Side-chain replacements in a nanobody designed against HmuV

The target was HmuV, the putative ATP-binding protein of a hemin ABC transport system from Gammaproteobacteria.

Target sequence: MLELDNVSIKKGTKKILDHVTMAVSAGQVVVIIGPNGAGKSSALKAMTGDYKPDFGRVSLNNRPLKQFSFAELAQLRAVMSQSYEMNFPFSVHEVIEMGAFAFANQLSQYQHQAMFKEVTDLLDVSALLKRNFTHLSGGEQQRVQLARVLLQLFPALELVRERAAAAPYLLIDEPTASLDLFHQYQVMKVAKKMASKGAGVVVVLHDLSLAASFADVIYVMQQGRVVAQGAPAEVLQPDILQSVYQIRAHLHRPNHYFPHLQISTVV

Starting nanobody, numbered sequentially along the chain: QLQLVESGGGLVQAGGSLRLSCTASGSTDVMGWFRQGPGKEREFVASIGWSGRYPYYVDSVKGRFTISRDNAKNTLYLQMNSLKSEDTAVYYCAAFVWRGSKLDSHWGKGTRVTVSS

All structures and binding changes described here were computed, not measured.

The first mutant changed binder Trp50 to Ile and Trp98 to Gln. Trp50 had hydrogen-bonded to the backbone of target Glu97 and lain against Ala100, Phe101 and Ala104, while Trp98 had touched target Tyr84, Met86, Met98 and Arg148. Predicted engagement of the target waned, and the starting design remained the current lead. The mutant could not be placed reliably. Polar glutamine may have suited its largely nonpolar site poorly, but neither replacement was tested alone.

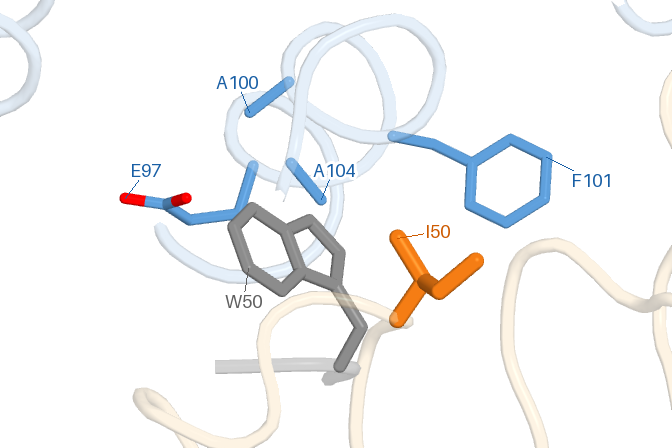
Binder Trp50 to Ile, with the old side chain gray, the new one orange, and target Glu97, Ala100, Phe101 and Ala104 blue. In every panel, a dashed line is a polar contact in that particular model; the text counts only contacts that most of the models share.

Binder Ser47 to Met was paired with Phe96 to Thr. The serine had hydrogen-bonded to target Glu94, and the phenylalanine had rested on target Phe88 and Phe90. In the calculation, the pair seemed to hurt binding. No dependable complex emerged, perhaps because methionine lacks the bonding hydroxyl and threonine cannot cover two aromatic rings.

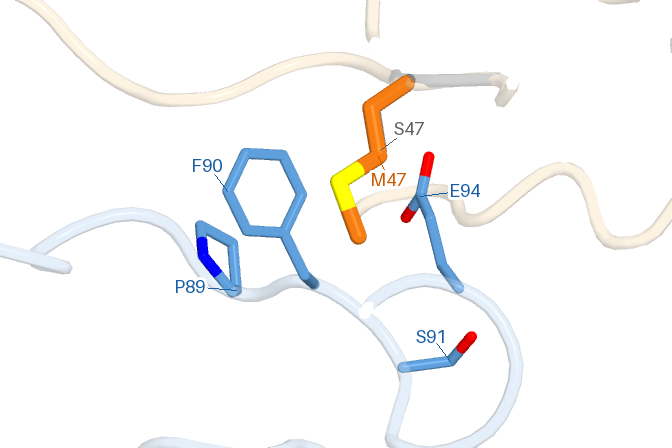
Binder Ser47 to Met, overlaid on the earlier complex near target Ser91 and Glu94.

Binder Phe96 to Ile altered only the residue facing target Phe88 and Phe90. Were it adopted, the target was expected to be held far more weakly. The new contacts were uncertain. Since isoleucine is also hydrophobic, the result suggested that this patch needed the reach or flat face of a ring.

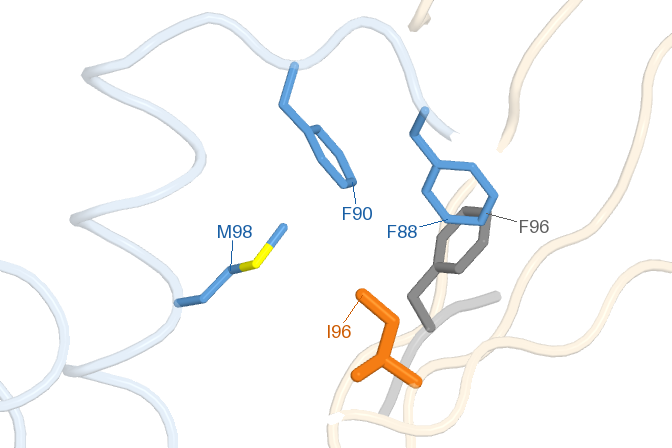
Binder Phe96 to Ile beside target Phe88, Phe90 and Met98.

The next mutant combined binder Val30 to Glu with Trp50 to Leu. Val30 had sat against target Phe90, Glu94 and Met98, and Trp50 along the target stretch from Glu97 to Ala104. The binder's modelled hold on the target was far weaker, with no well-defined arrangement of the chains. A carboxylate among nonpolar groups and beside target Glu94 was a plausible cause, although the leucine may have contributed.

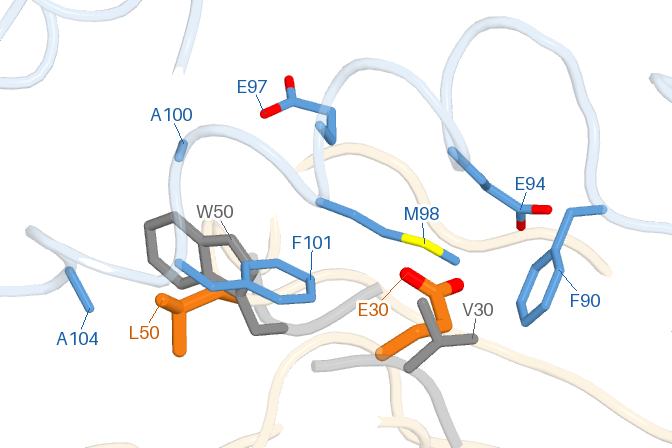
Binder Val30 to Glu and Trp50 to Leu, with target Phe90, Glu94, Glu97, Met98 and Phe101.

Binder Arg99 to Gly and Leu103 to Arg replaced residues that had touched target Phe70 and Phe90, respectively. The combination was computed to be strongly unfavorable for binding, and its geometry was unresolved. Arginine may have brought charge into a hydrophobic contact, or glycine may have loosened the binder's loop.

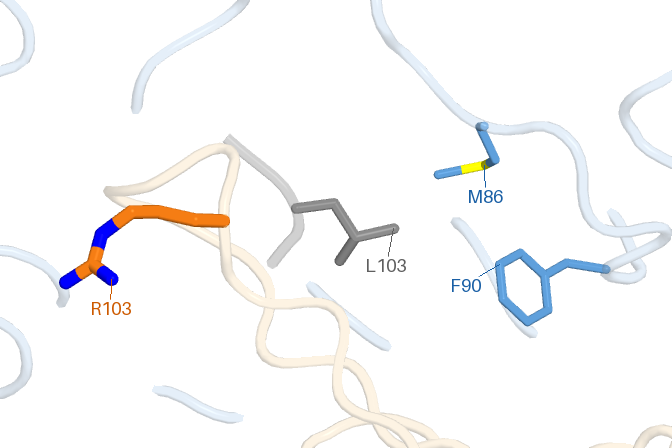
Binder Leu103 to Arg, overlaid on the earlier complex near target Met86 and Phe90.

Binder Trp50 to Tyr was combined with Phe96 to Ile, changing the rings that had met the target around Phe101 and at Phe88 and Phe90. With both swapped in, the nanobody ended up a weaker predicted binder, without a trustworthy placement. The isoleucine had already been harmful alone, but no contacts were available to explain why the loss was smaller here.

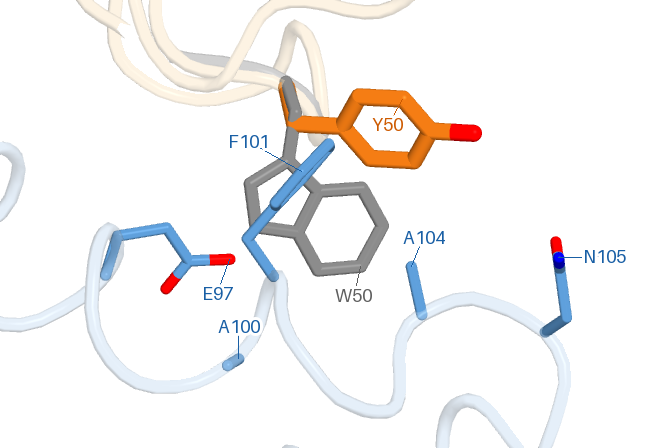
Binder Trp50 to Tyr, overlaid on the earlier complex near target Glu97, Phe101 and Ala104.

Another mutant carried binder Ser47 to Gly and Arg99 to Gln. The serine had bonded to target Glu94, and the arginine had leaned on target Phe70. Computed engagement of the target declined, and the interface could not be defined. Glycine, like methionine before it, removed the hydroxyl, a possible shared cause that neither mutant isolated.

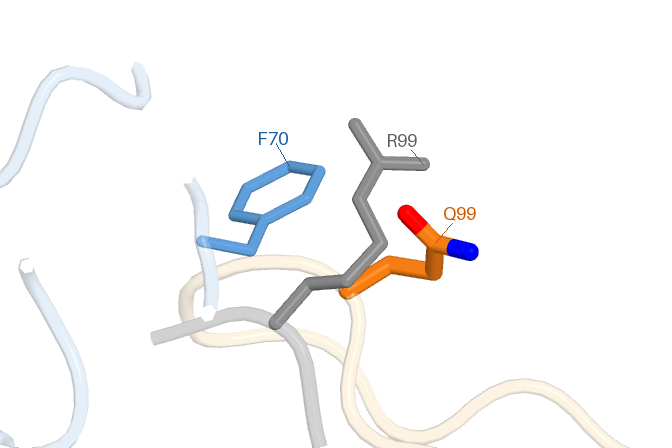
Binder Arg99 to Gln beside target Phe70.

Binder Thr28 to Gln came with Trp50 to Phe. Thr28 had only grazed target Phe101, whereas Trp50 had packed against it and bonded to the backbone of target Glu97. These replacements appeared to harm predicted binding and gave no reliable structure. Phenylalanine has no side-chain hydrogen-bond donor, which may have mattered, though the glutamine could not be excluded.

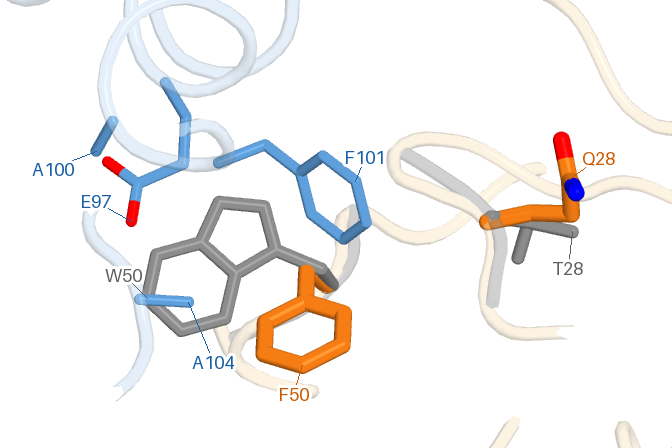
Binder Thr28 to Gln and Trp50 to Phe, overlaid on the earlier complex near target Glu97 and Phe101.

Binder Asp29 to Val and Gly100 to Ser followed. The aspartate had lain against target Phe101, and the glycine had brushed target Arg77. With this pair adopted, the target was predicted to be held more tightly, and the mutant became the current lead. Val29 touched target Glu97 as well as Phe101, while Ser100 lightly approached target Thr48, Asp50, Phe70 and Arg77. Among other shifts, binder Ser27 traded its contact with target Phe101 for a hydrogen bond to Asn105, and binder Tyr54 reached target Lys130. Valine probably suited an aromatic ring and an acidic neighbor better than aspartate had, but the credit could not be divided.

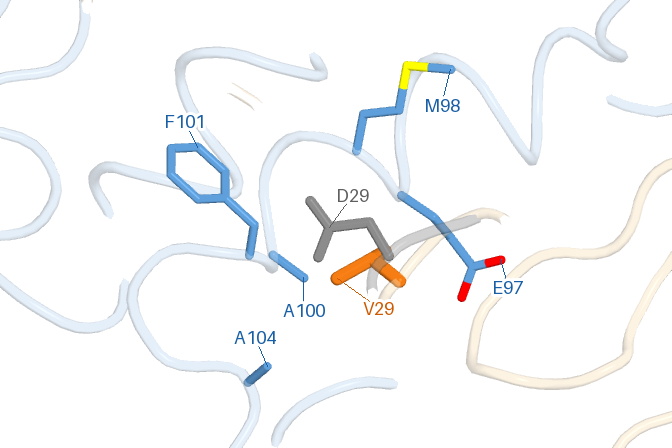
Binder Asp29 to Val near target Glu97 and Phe101, with the old binder overlaid on the new complex.

Binder Gly49 to Tyr added a ring where the backbone had skimmed target Glu94 and Glu97. The mutant's computed hold was much weaker than that of the current lead. It could not be positioned with confidence, and the likeliest explanation was a lack of room against the target helix.

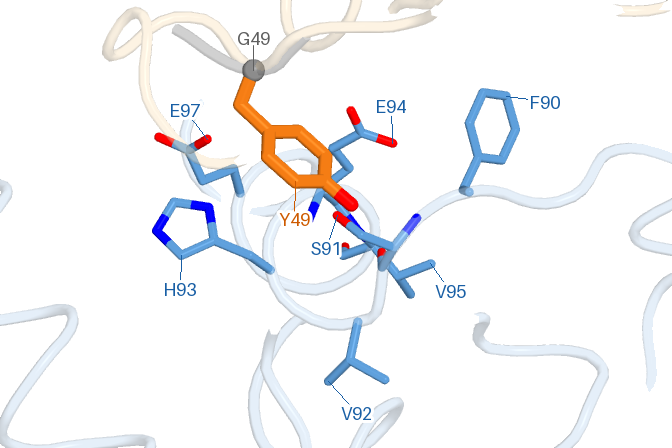
Binder Gly49 to Tyr, overlaid on the earlier complex near target His93, Glu94 and Glu97.

Binder Tyr54 to Ser shortened a side chain that had rested on target His93 and Lys130. The replacement was unfavorable for predicted binding. Serine kept only the histidine contact, and binder Val30 lost touch with target Glu94. The longer tyrosine apparently bridged a gap that serine could not.

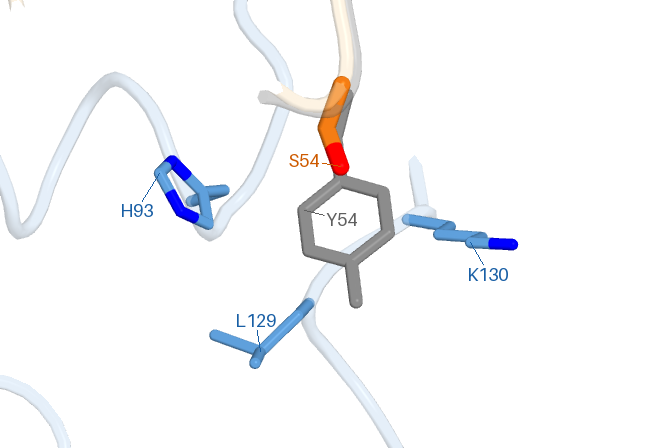
Binder Tyr54 to Ser beside target His93, Leu129 and Lys130.

Binder Ser51 to Asn was paired with Tyr54 to Phe. Ser51 had made backbone and side-chain hydrogen bonds with target Glu97, and Tyr54 had spanned target His93 and Lys130. Swapping these in produced a weaker binder in the model. The nanobody shifted, leaving Asn51 just within reach of target Ala104 and Phe54 against target Glu97, and binder Ser27, Val29 and Val30 each lost a contact. Losing the serine's bonds or the tyrosine's hydroxyl could have caused the movement.

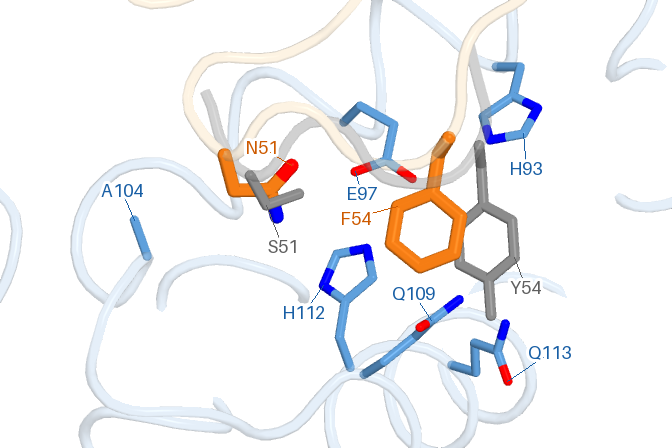
Binder Ser51 to Asn and Tyr54 to Phe near target His93, Glu97 and Ala104, with the old binder overlaid on the new complex.

Binder Leu103 to Trp enlarged a residue that touched target Met98 in the current lead. Predicted engagement fell sharply, and no credible complex was found. Together with the earlier arginine mutant, this suggested a site suited to a nonpolar side chain of moderate size.

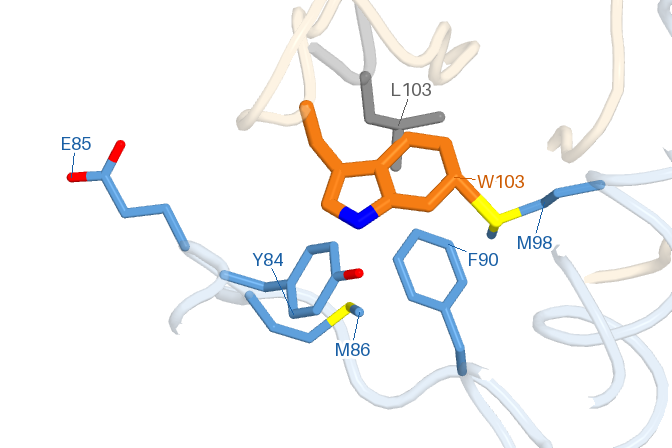
Binder Leu103 to Trp among target Met86, Phe90 and Met98.

Binder Val29 to His changed the residue lying on target Glu97 and Phe101. By computation, it seemed to hurt binding. Histidine retained only the phenylalanine contact, and binder Ser27 lost its bond to target Asn105, although binder Trp50 regained target Ala104. Compact, nonpolar valine probably fitted this helical surface better than either histidine or aspartate.

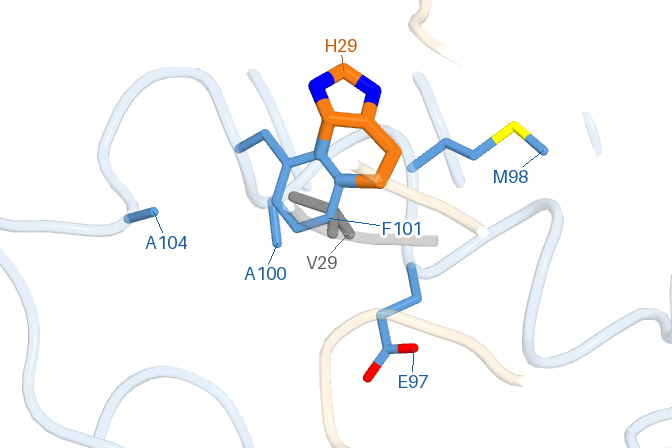
Binder Val29 to His beside target Glu97, Met98 and Phe101.

Binder Trp98 to Ile replaced a ring that by now rested on target Tyr84 and Arg148. With isoleucine adopted, the target was expected to be held more tightly, and this mutant became the current lead. Ile98 kept both contacts and added target Met86 and Met98. Binder Leu103 also regained target Phe90, though binder Ser101 lost a hydrogen bond to target Asp50. The smaller, branched side chain probably settled more closely among the methionines, offering a nonpolar surface that the earlier glutamine lacked.

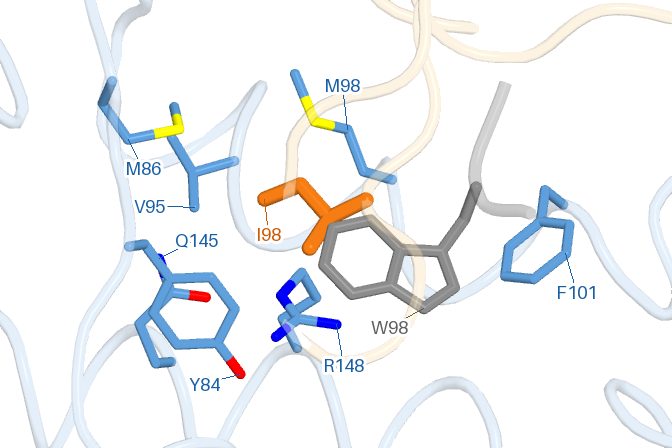
Binder Trp98 to Ile among target Tyr84, Met86, Met98 and Arg148.

Binder Ser51 to Asp was combined with Ser101 to Thr. Ser51 had bonded to target Glu97, while Ser101 had made glancing contact with target Asp50, Ser81, Ser83 and Tyr84. The binder's predicted hold was stronger, and both replacements entered the current lead. Asp51 kept the backbone bond with target Glu97 and hydrogen-bonded to target His93, which also gained a backbone bond with binder Arg53. Thr101 bonded to target Asp50 and packed against it and Ser81. Together, these gains apparently outweighed the close approach of like charges on binder Asp51 and target Glu97.

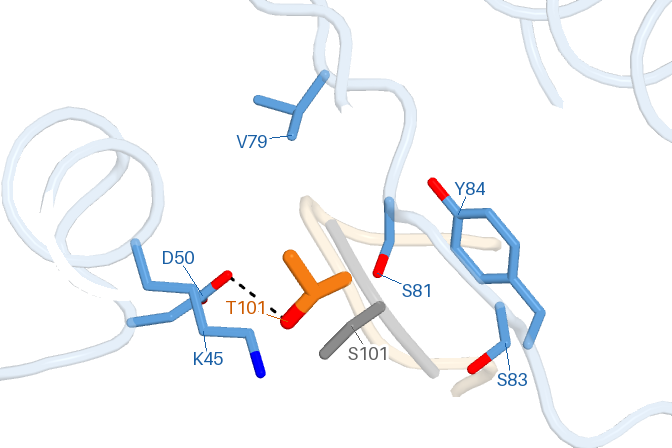
Binder Ser101 to Thr beside target Asp50, Ser81 and Tyr84.

Binder Trp50 to Arg came with Thr101 to Ile. The tryptophan now touched target Gln109 and His112 and had a backbone hydrogen bond with Glu97, while the threonine bonded to target Asp50 and touched Ser81. The pair was computed to be favorable for binding and was carried forward. Arg50 preserved the backbone bond and lay against target Ala104. Ile101 gave up the hydrogen bond but packed against target Lys45, Asp50 and Ser81, and binder Arg99 gained contact with target Phe101. Broader packing may have repaid the lost bond, and arginine, like tryptophan, is a long side chain able to donate hydrogen bonds. Their separate contributions remained unknown.

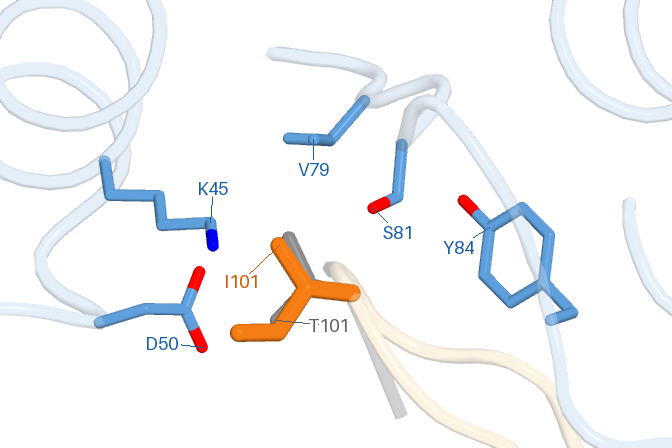
Binder Thr101 to Ile beside target Lys45, Asp50 and Ser81.

The best design overall carried Asp29 to Val, Trp50 to Arg, Ser51 to Asp, Trp98 to Ile, Gly100 to Ser and Ser101 to Ile. It was predicted to bind far better than the starting nanobody, with a confidently modelled interface.

Final sequence: QLQLVESGGGLVQAGGSLRLSCTASGSTVVMGWFRQGPGKEREFVASIGRDGRYPYYVDSVKGRFTISRDNAKNTLYLQMNSLKSEDTAVYYCAAFVIRSIKLDSHWGKGTRVTVSS

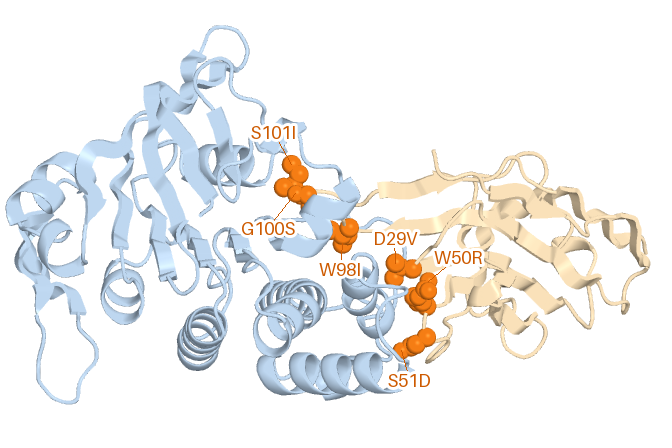
The final complex, with the target pale blue, the binder pale orange and the side chains that differ from the start as orange spheres.

The predictions favored a binder that covered the target's nonpolar surface at Met86, Phe88, Phe90, Met98 and Phe101 with side chains of matching shape. On the binder, this meant an aromatic ring at position 96, compact branched residues at 29 and 98, and retention of Val30 and Leu103. Isoleucine was preferred to tryptophan at 98 but fared far worse than phenylalanine at 96, so hydrophobicity alone was a poor guide.

Along the target helix bearing His93, Glu94 and Glu97, the predictions favored hydrogen bonds from binder Ser47, Arg50 and Asp51, glycine at 49, and the reach of Tyr54. Near target Asp50, they favored binder Ser100 for hydrogen bonding and Ile101 for packing. The preferences at binder positions 30, 47, 50, 51, 100 and 101 rested on paired replacements and were less certain. The changes to avoid in the binder were added bulk at 49 or 103, loss of the ring at 54 or 96, histidine at 29 and, more tentatively, charge at 30 or 103.